# Side-chain changes in a minibinder against a Nocardia DUF222 protein

The target is a DUF222 domain-containing protein from Nocardia.

Target sequence: MTESEPPRIEQFIVARLAEDEQDAARGRYVVALRTAVLSVLEYEGELTHLFGETPATERSRLEYIPTLRAIAEIWRDHPDYQPNWAGPDPRS

Starting binder sequence: SKEKLAKVLDETQRTFRSHSKTFEKKLDKAIKKGSEDEIADVLLAFAKKIKVLTGEVRAKVEEILEEDN

Computed backbone of the complex, before any changes:
């Protein structure tokens, strides 16, 4: 289950996608979310597949964290969302 | 060769950063508007760019490996 310490934001997003699989009524929106997240994960996996686990490909993971933070804002109101994934609230 | 592979990886990572930066800005605007249609449009456009990038890097690596024959 937790053989390492994967980033918490990635776990949050995966959990939200699993919940959305049960809500087909939202249709295109759910498909778009899944498609975007999977594209990033498949990109990271393909880089590791093609180039191996090297310092260069390990740095790629840090490059997609801002991407995941941007996606996670869709669920900003979810009780499991962590405020430290976003900057200061501009509406305060 | 190792040099060619290193160049492909570097170019690919730079392209990813460019796509991600544009995506972040567009997604933030769509979320603030609260428009699920705009959010979906931004997500799908980004996914398409990343899928193309993934296919391109694979093709370039396979070409380099075949040339080493």
């Amino acid at each position: 289950m937790t053989e390492s310490e994967p980033p918490r934001i990635e776990q949050f997003i995966v959990a939200r996608l699993a919940e959305d699989e049960q809500d087909a009524a939202r249709g295109r929106y759910v498909v778009a979310l899944r498609t975007a997240v999977l594209s990033v994960l498949e990109y990271e996996g393909e880089l590791t597949h093609l180039f191996g686990e090297t310092p260069a490909t390990e740095r790629s993971r840090l490059e997609y964290i801002p991407t995941l933070r941007a996606i996670a804002e869709i669920w900003r109101d979810h009780p499991d969302y962590q405020p430290n994934w976003a900057g200061p609230d501009p509406r305060s | 060769s190792k040099e060619k592979l290193a160049k492909v990886l570097d170019e690919t990572q730079r392209t990813f950063r460019s796509h991600s930066k544009t995506f972040e800005k567009k997604l933030d605007k769509a979320i603030k508007k609260g428009s699920e249609d705009e959010i979906a449009d931004v997500l799908l456009a980004f996914a398409k760019k990343i899928k193309v990038l993934t296919g391109e890097v694979r093709a370039k690596v396979e070409e380099i490996l075949e040339e080493d024959n």

All structures and binding outcomes described here are predicted rather than measured.

1. I39L/V57H is predicted to destabilize the complex relative to the starting design, which remains the baseline. In the binder's second helix, Val57 sits against a hydrophobic patch formed by target Leu47, Leu50 and Phe51. Histidine loses the Leu50 contact, and its polar ring probably suits the patch poorly. Binder Leu39 still meets target Tyr29, although the nearby salt bridge from binder Glu36 to target Arg26 disappears, so either change could contribute.

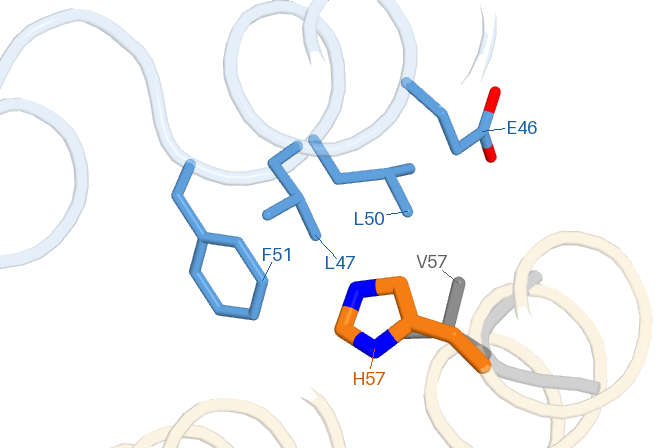
V57H beside target Leu47, Leu50 and Phe51, with the old side chain gray, the new one orange and target residues blue. Dashes in these pictures mark polar contacts in a single prediction; the text follows the consensus of the predictions, so the two can differ.

2. I39M/L44F is predicted to be neutral and is not retained. Both second-helix side chains reach further: Met39 adds target Ile74 to its Tyr29 contact, while Phe44 keeps target Ala32 and Thr35 and adds Arg28 and Val31. Wider hydrophobic contact here brings no evident benefit.

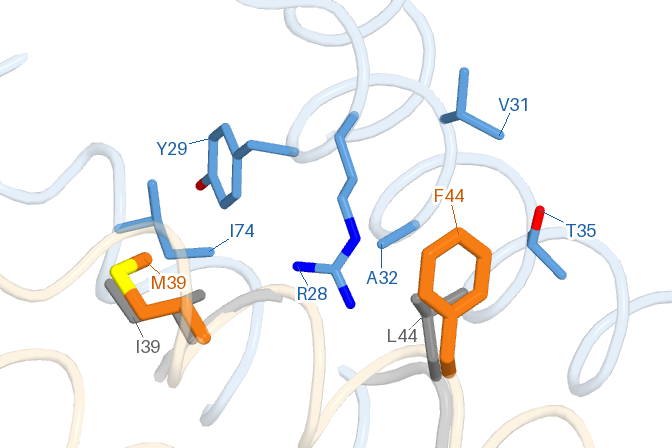
L44F and I39M with target Arg28, Tyr29, Val31, Ala32, Thr35 and Ile74.

3. The first-helix mutant L9A/S20A is predicted to be tolerated, leaving the baseline unchanged. Binder Ala9 keeps target Phe51 but gives up Leu47 and Thr57, and binder Ala20 cannot make serine's hydrogen bond to target Thr67. Binder Glu24 now hydrogen-bonds to that threonine, which may offset the losses.

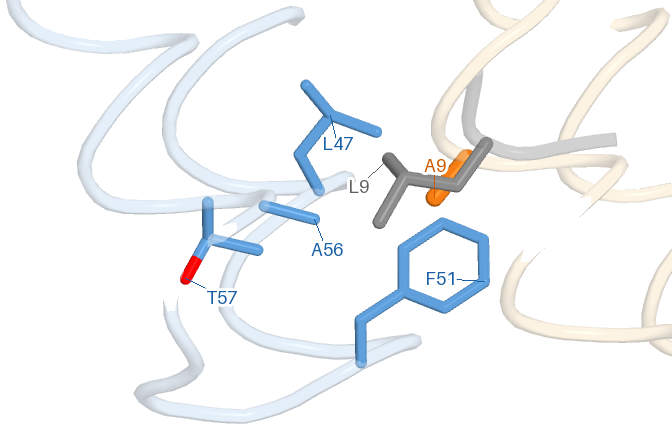
L9A near target Leu47, Phe51, Ala56 and Thr57.

4. R17K/V57H is expected to reduce affinity and is discarded. Lys17, in the binder's first helix, preserves the salt bridge to target Glu63, whereas binder His57 again loses target Leu50. Since both mutants carrying this histidine fare worse, it is the likelier cause, though it is not tested alone.

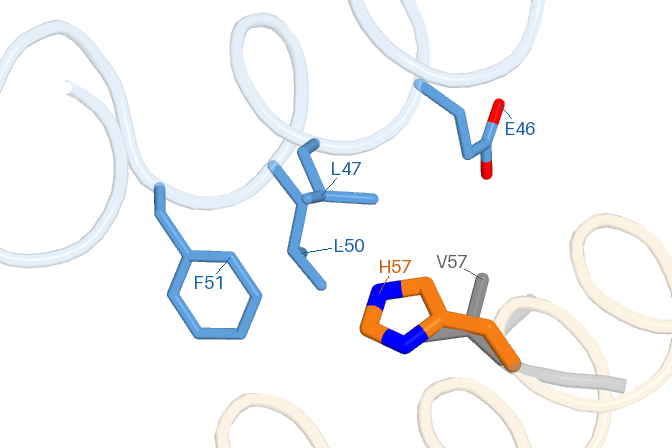
V57H among target Glu46, Leu47, Leu50 and Phe51.

5. F16Y/D28R is predicted to stabilize the complex and becomes the baseline. In the first helix, Tyr16 keeps the aromatic contacts with target Tyr43 and Tyr64, adds Glu63, and hydrogen-bonds to Thr67. Binder Asp28 has no steady partner, but the longer, positive arginine reaches target Ala70 and forms a salt bridge with Glu73. Either new polar interaction could explain the gain.

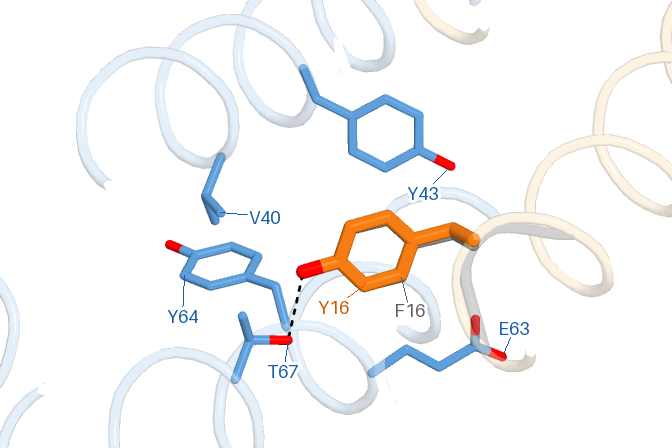
F16Y with target Tyr43, Glu63, Tyr64 and Thr67.

6. Affinity is expected to change little with R17K/I39M, so neither change is kept. Binder Arg17 only grazes target Glu63 and Pro66 in this baseline, and lysine settles against Glu63. Binder Met39 again extends from target Tyr29 to Ile74, once more without apparent advantage.

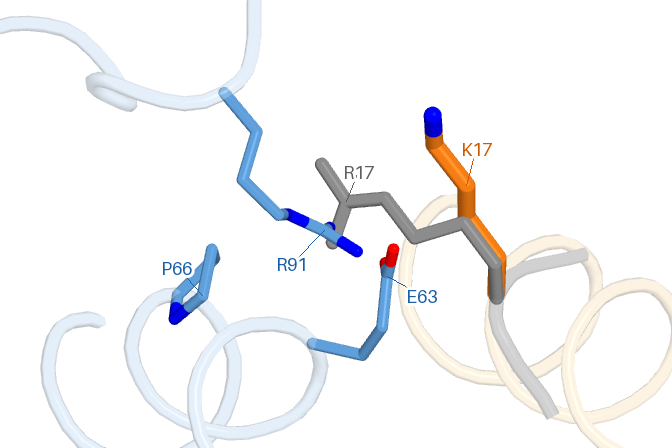
R17K near target Glu63, Pro66 and Arg91.

7. Q13Y/I31H is computed to be neither favorable nor unfavorable, and the baseline stands. In the first helix, Tyr13 retains glutamine's contact with target Ser60 and its hydrogen bond to the Ala56 backbone, while adding Leu47. Binder His31 keeps target Ile74 but loses Glu73. Both positions seem to accommodate a ring, although opposing effects could cancel.

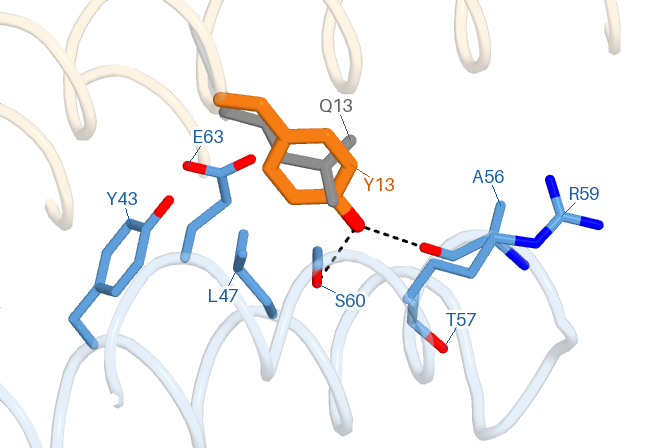
Q13Y beside target Leu47, Ala56 and Ser60.

8. L44Y/R58H, in the second helix, is predicted to be neutral and is set aside. Tyr44 stays on target Ala32 and trades Thr35 for Arg28 and Val31. Binder His58 replaces the salt bridge to target Glu46 with a hydrogen bond, suggesting that a polar partner may suffice there. A new bridge from binder Asp37 to target Arg28 may also compensate.

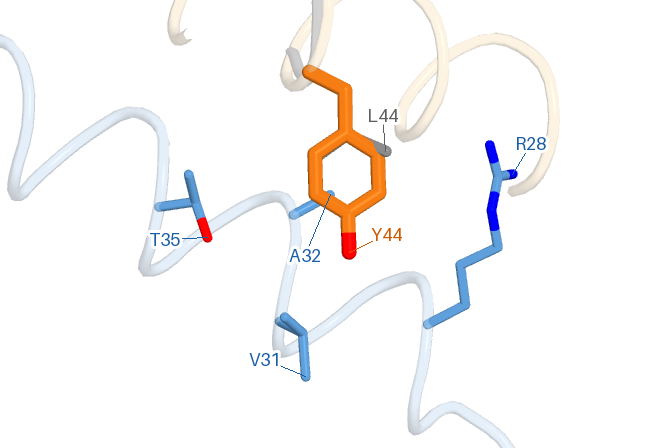
L44Y with target Arg28, Val31, Ala32 and Thr35.

9. Y16F/L43A is expected to enhance affinity, and both changes carry forward. Binder Phe16 forfeits the hydrogen bond to target Thr67 but gains a hydrophobic contact with Val40. In the second helix, Ala43 keeps target Ala32 and Leu33 and releases Ala36, while binder Ile39 now reaches target Leu33. A smaller side chain may let the helices settle together more comfortably, but its effect cannot be separated from that of Phe16.

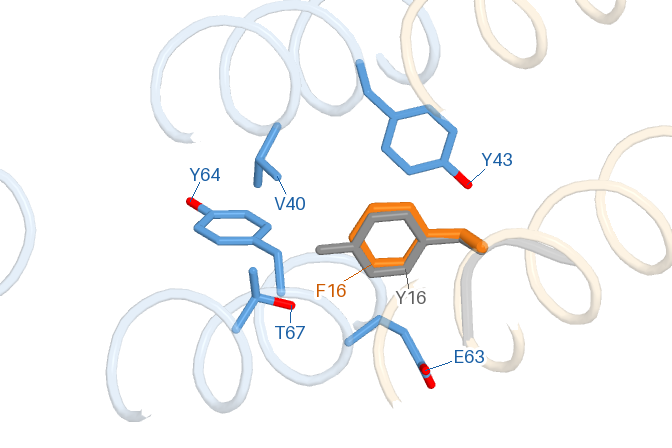
Y16F among target Val40, Tyr43, Glu63, Tyr64 and Thr67.

10. A43I/T54R is predicted to be severely damaging and is rejected. Binder Ile43 touches the same target residues as alanine. Further along the second helix, Thr54 rests against target Glu46, whereas arginine forms salt bridges with Glu42 and Glu46 and contacts Tyr43. These local gains do not explain the result. Added bulk may displace the binder, since its Gln13, Phe16 and Glu24 lose their respective contacts with target Ala56, Val40 and Pro66.

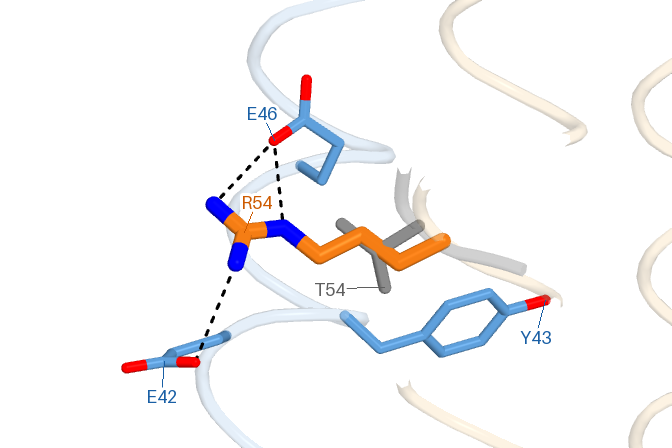
T54R beside target Glu42, Tyr43 and Glu46.

11. K21E/E24Q is predicted to be tolerated but is not adopted. In the first helix, Glu21 loses lysine's contact with target Arg91. Binder Gln24 gives up the salt bridge to that arginine, yet also removes a negative charge close to target Asp89. Lost attraction and relieved repulsion may roughly balance at this target loop.

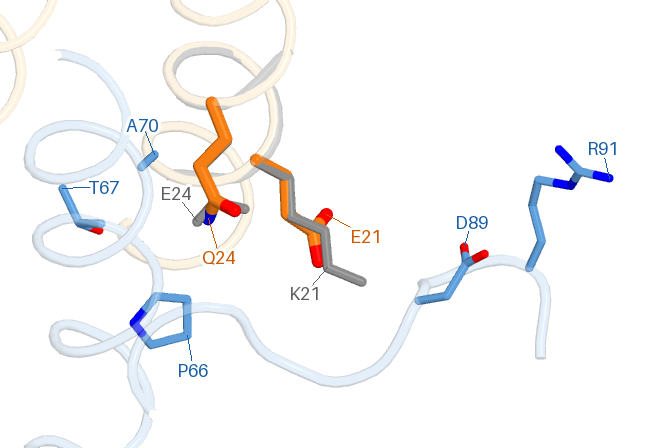
E24Q and K21E with target Pro66, Ala70, Asp89 and Arg91.

12. R28D/A47L is computed to be strongly unfavorable, so the baseline holds. Restoring binder Asp28 removes the contact with target Ala70 and the salt bridge to Glu73. In the second helix, Leu47 adds target Ala36 to alanine's Thr35 contact, but may wedge the helices apart; binder Glu36 also loses its bridge to target Arg26. The result fits a useful role for arginine at binder position 28 without isolating it.

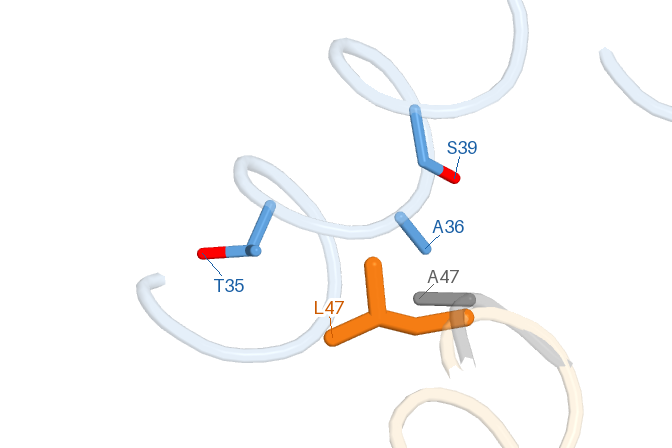
A47L against target Thr35, Ala36 and Ser39.

13. F16Y/E36D is predicted to be beneficial and becomes the new baseline. Binder Tyr16 regains the hydrogen bond to target Thr67 at the expense of Val40. Near the start of the second helix, Asp36 keeps the bridge to target Arg26 and the contact with Tyr29, using a shorter side chain that may cost less to immobilize. Swaps in both directions at binder position 16 have now accompanied improvements, so the partner changes or the context may matter more than the hydroxyl.

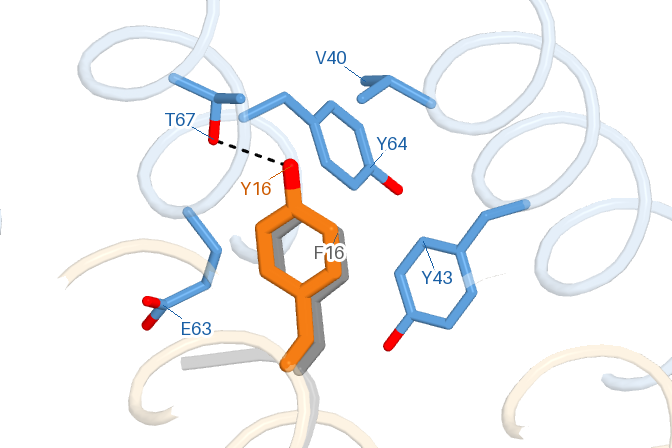
F16Y beside target Val40, Tyr43, Glu63, Tyr64 and Thr67.

14. Q13T/R17K is expected to leave affinity about the same and is not carried forward. Binder Gln13 now only brushes the target, whereas threonine hydrogen-bonds to target Ser60. Binder Lys17 still touches target Glu63 but loses the salt bridge and the Arg91 contact. These exchanges of polar interactions plausibly offset each other.

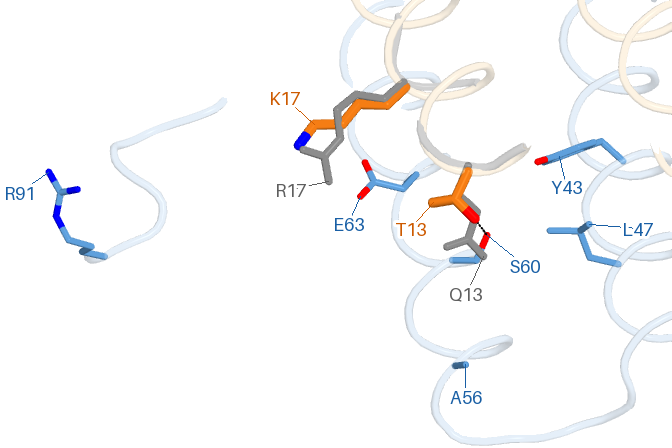
Q13T and R17K with target Ala56, Ser60, Glu63 and Arg91.

15. L44K/I50R is predicted to destabilize the complex greatly, and both changes are dropped. Each puts a charge on the hydrophobic face of the second helix. Lys44 abandons target Ala32 and Thr35 and lies near the like-charged target Arg28, while binder Arg50 keeps target Ser39 but loses Tyr43. Binder Tyr16 also parts from target Glu63, Tyr64 and Thr67, suggesting that the disturbance spreads across the interface.

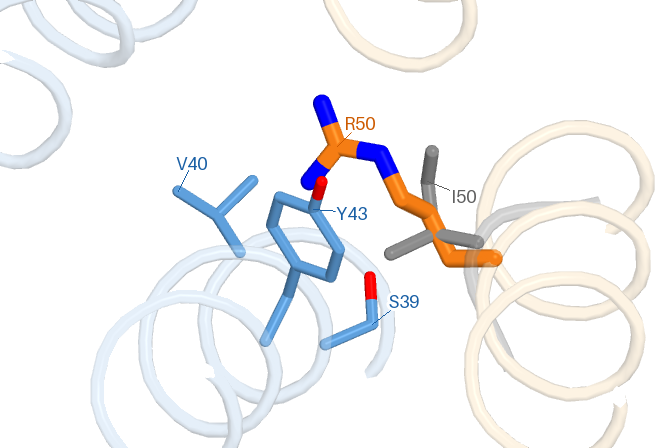
I50R near target Ser39, Val40 and Tyr43.

16. D36I/V57Y is predicted to be deleterious and does not replace the baseline. Binder Ile36 touches target Arg26 and Tyr29 but cannot form aspartate's salt bridge. Binder Tyr57 hydrogen-bonds to the backbone of target Tyr43 and Leu47, yet loses Phe51. The new bonds apparently fail to repay the lost charge pairing, the altered hydrophobic fit, or both.

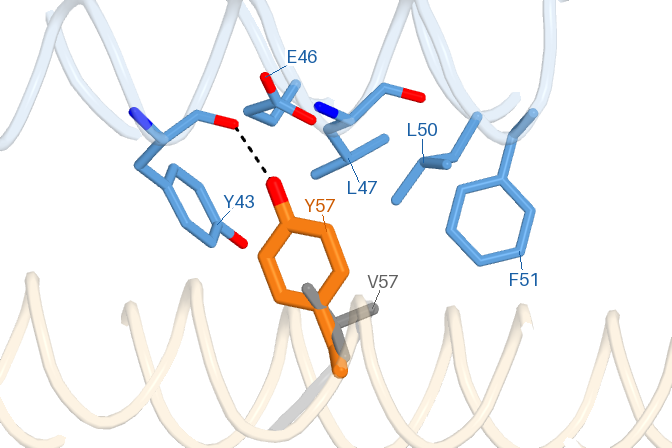
V57Y among target Tyr43, Glu46, Leu47, Leu50 and Phe51.

The best design is mutant 13, which differs from the start by F16Y/D28R/E36D/L43A. It is computed to be far more favorable than the starting design, with a confidently predicted interface.

Final binder sequence: SKEKLAKVLDETQRTYRSHSKTFEKKLRKAIKKGSDDEIADVALAFAKKIKVLTGEVRAKVEEILEEDN

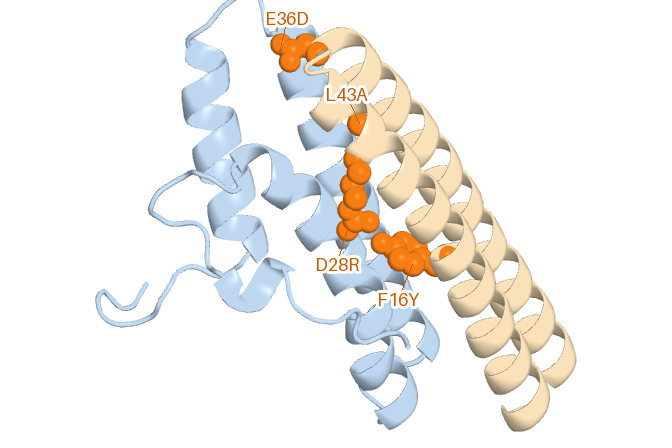
The final complex, with the target pale blue, the binder pale orange and the side chains that differ from the start as orange spheres.

The predictions favor a hydrophobic face spread over both binder helices. Binder position 16 takes phenylalanine or tyrosine against target Tyr43 and Tyr64, binder Ile50 also meets Tyr43, and the compact binder Val57 suits the patch of target Leu47, Leu50 and Phe51. Binder Phe23, Leu27 and Phe46 extend this face, though their importance is untested. Along the target helix from Ala32 to Ala36, the favored designs have alanine at binder positions 43 and 47, while position 44 accepts leucine or an aromatic ring.

Around this core, the predictions favor complementary charges, notably binder Arg28 opposite target Glu73 and an acidic residue at binder position 36 opposite target Arg26. Binder positions 13, 17, 21, 24 and 58 appear more permissive. Although every inference rests on paired changes, the predictions argue against histidine or tyrosine at binder position 57, positive charge at 44 and 50, and added bulk at 43, 47 and 54, even where the larger side chain makes new contacts.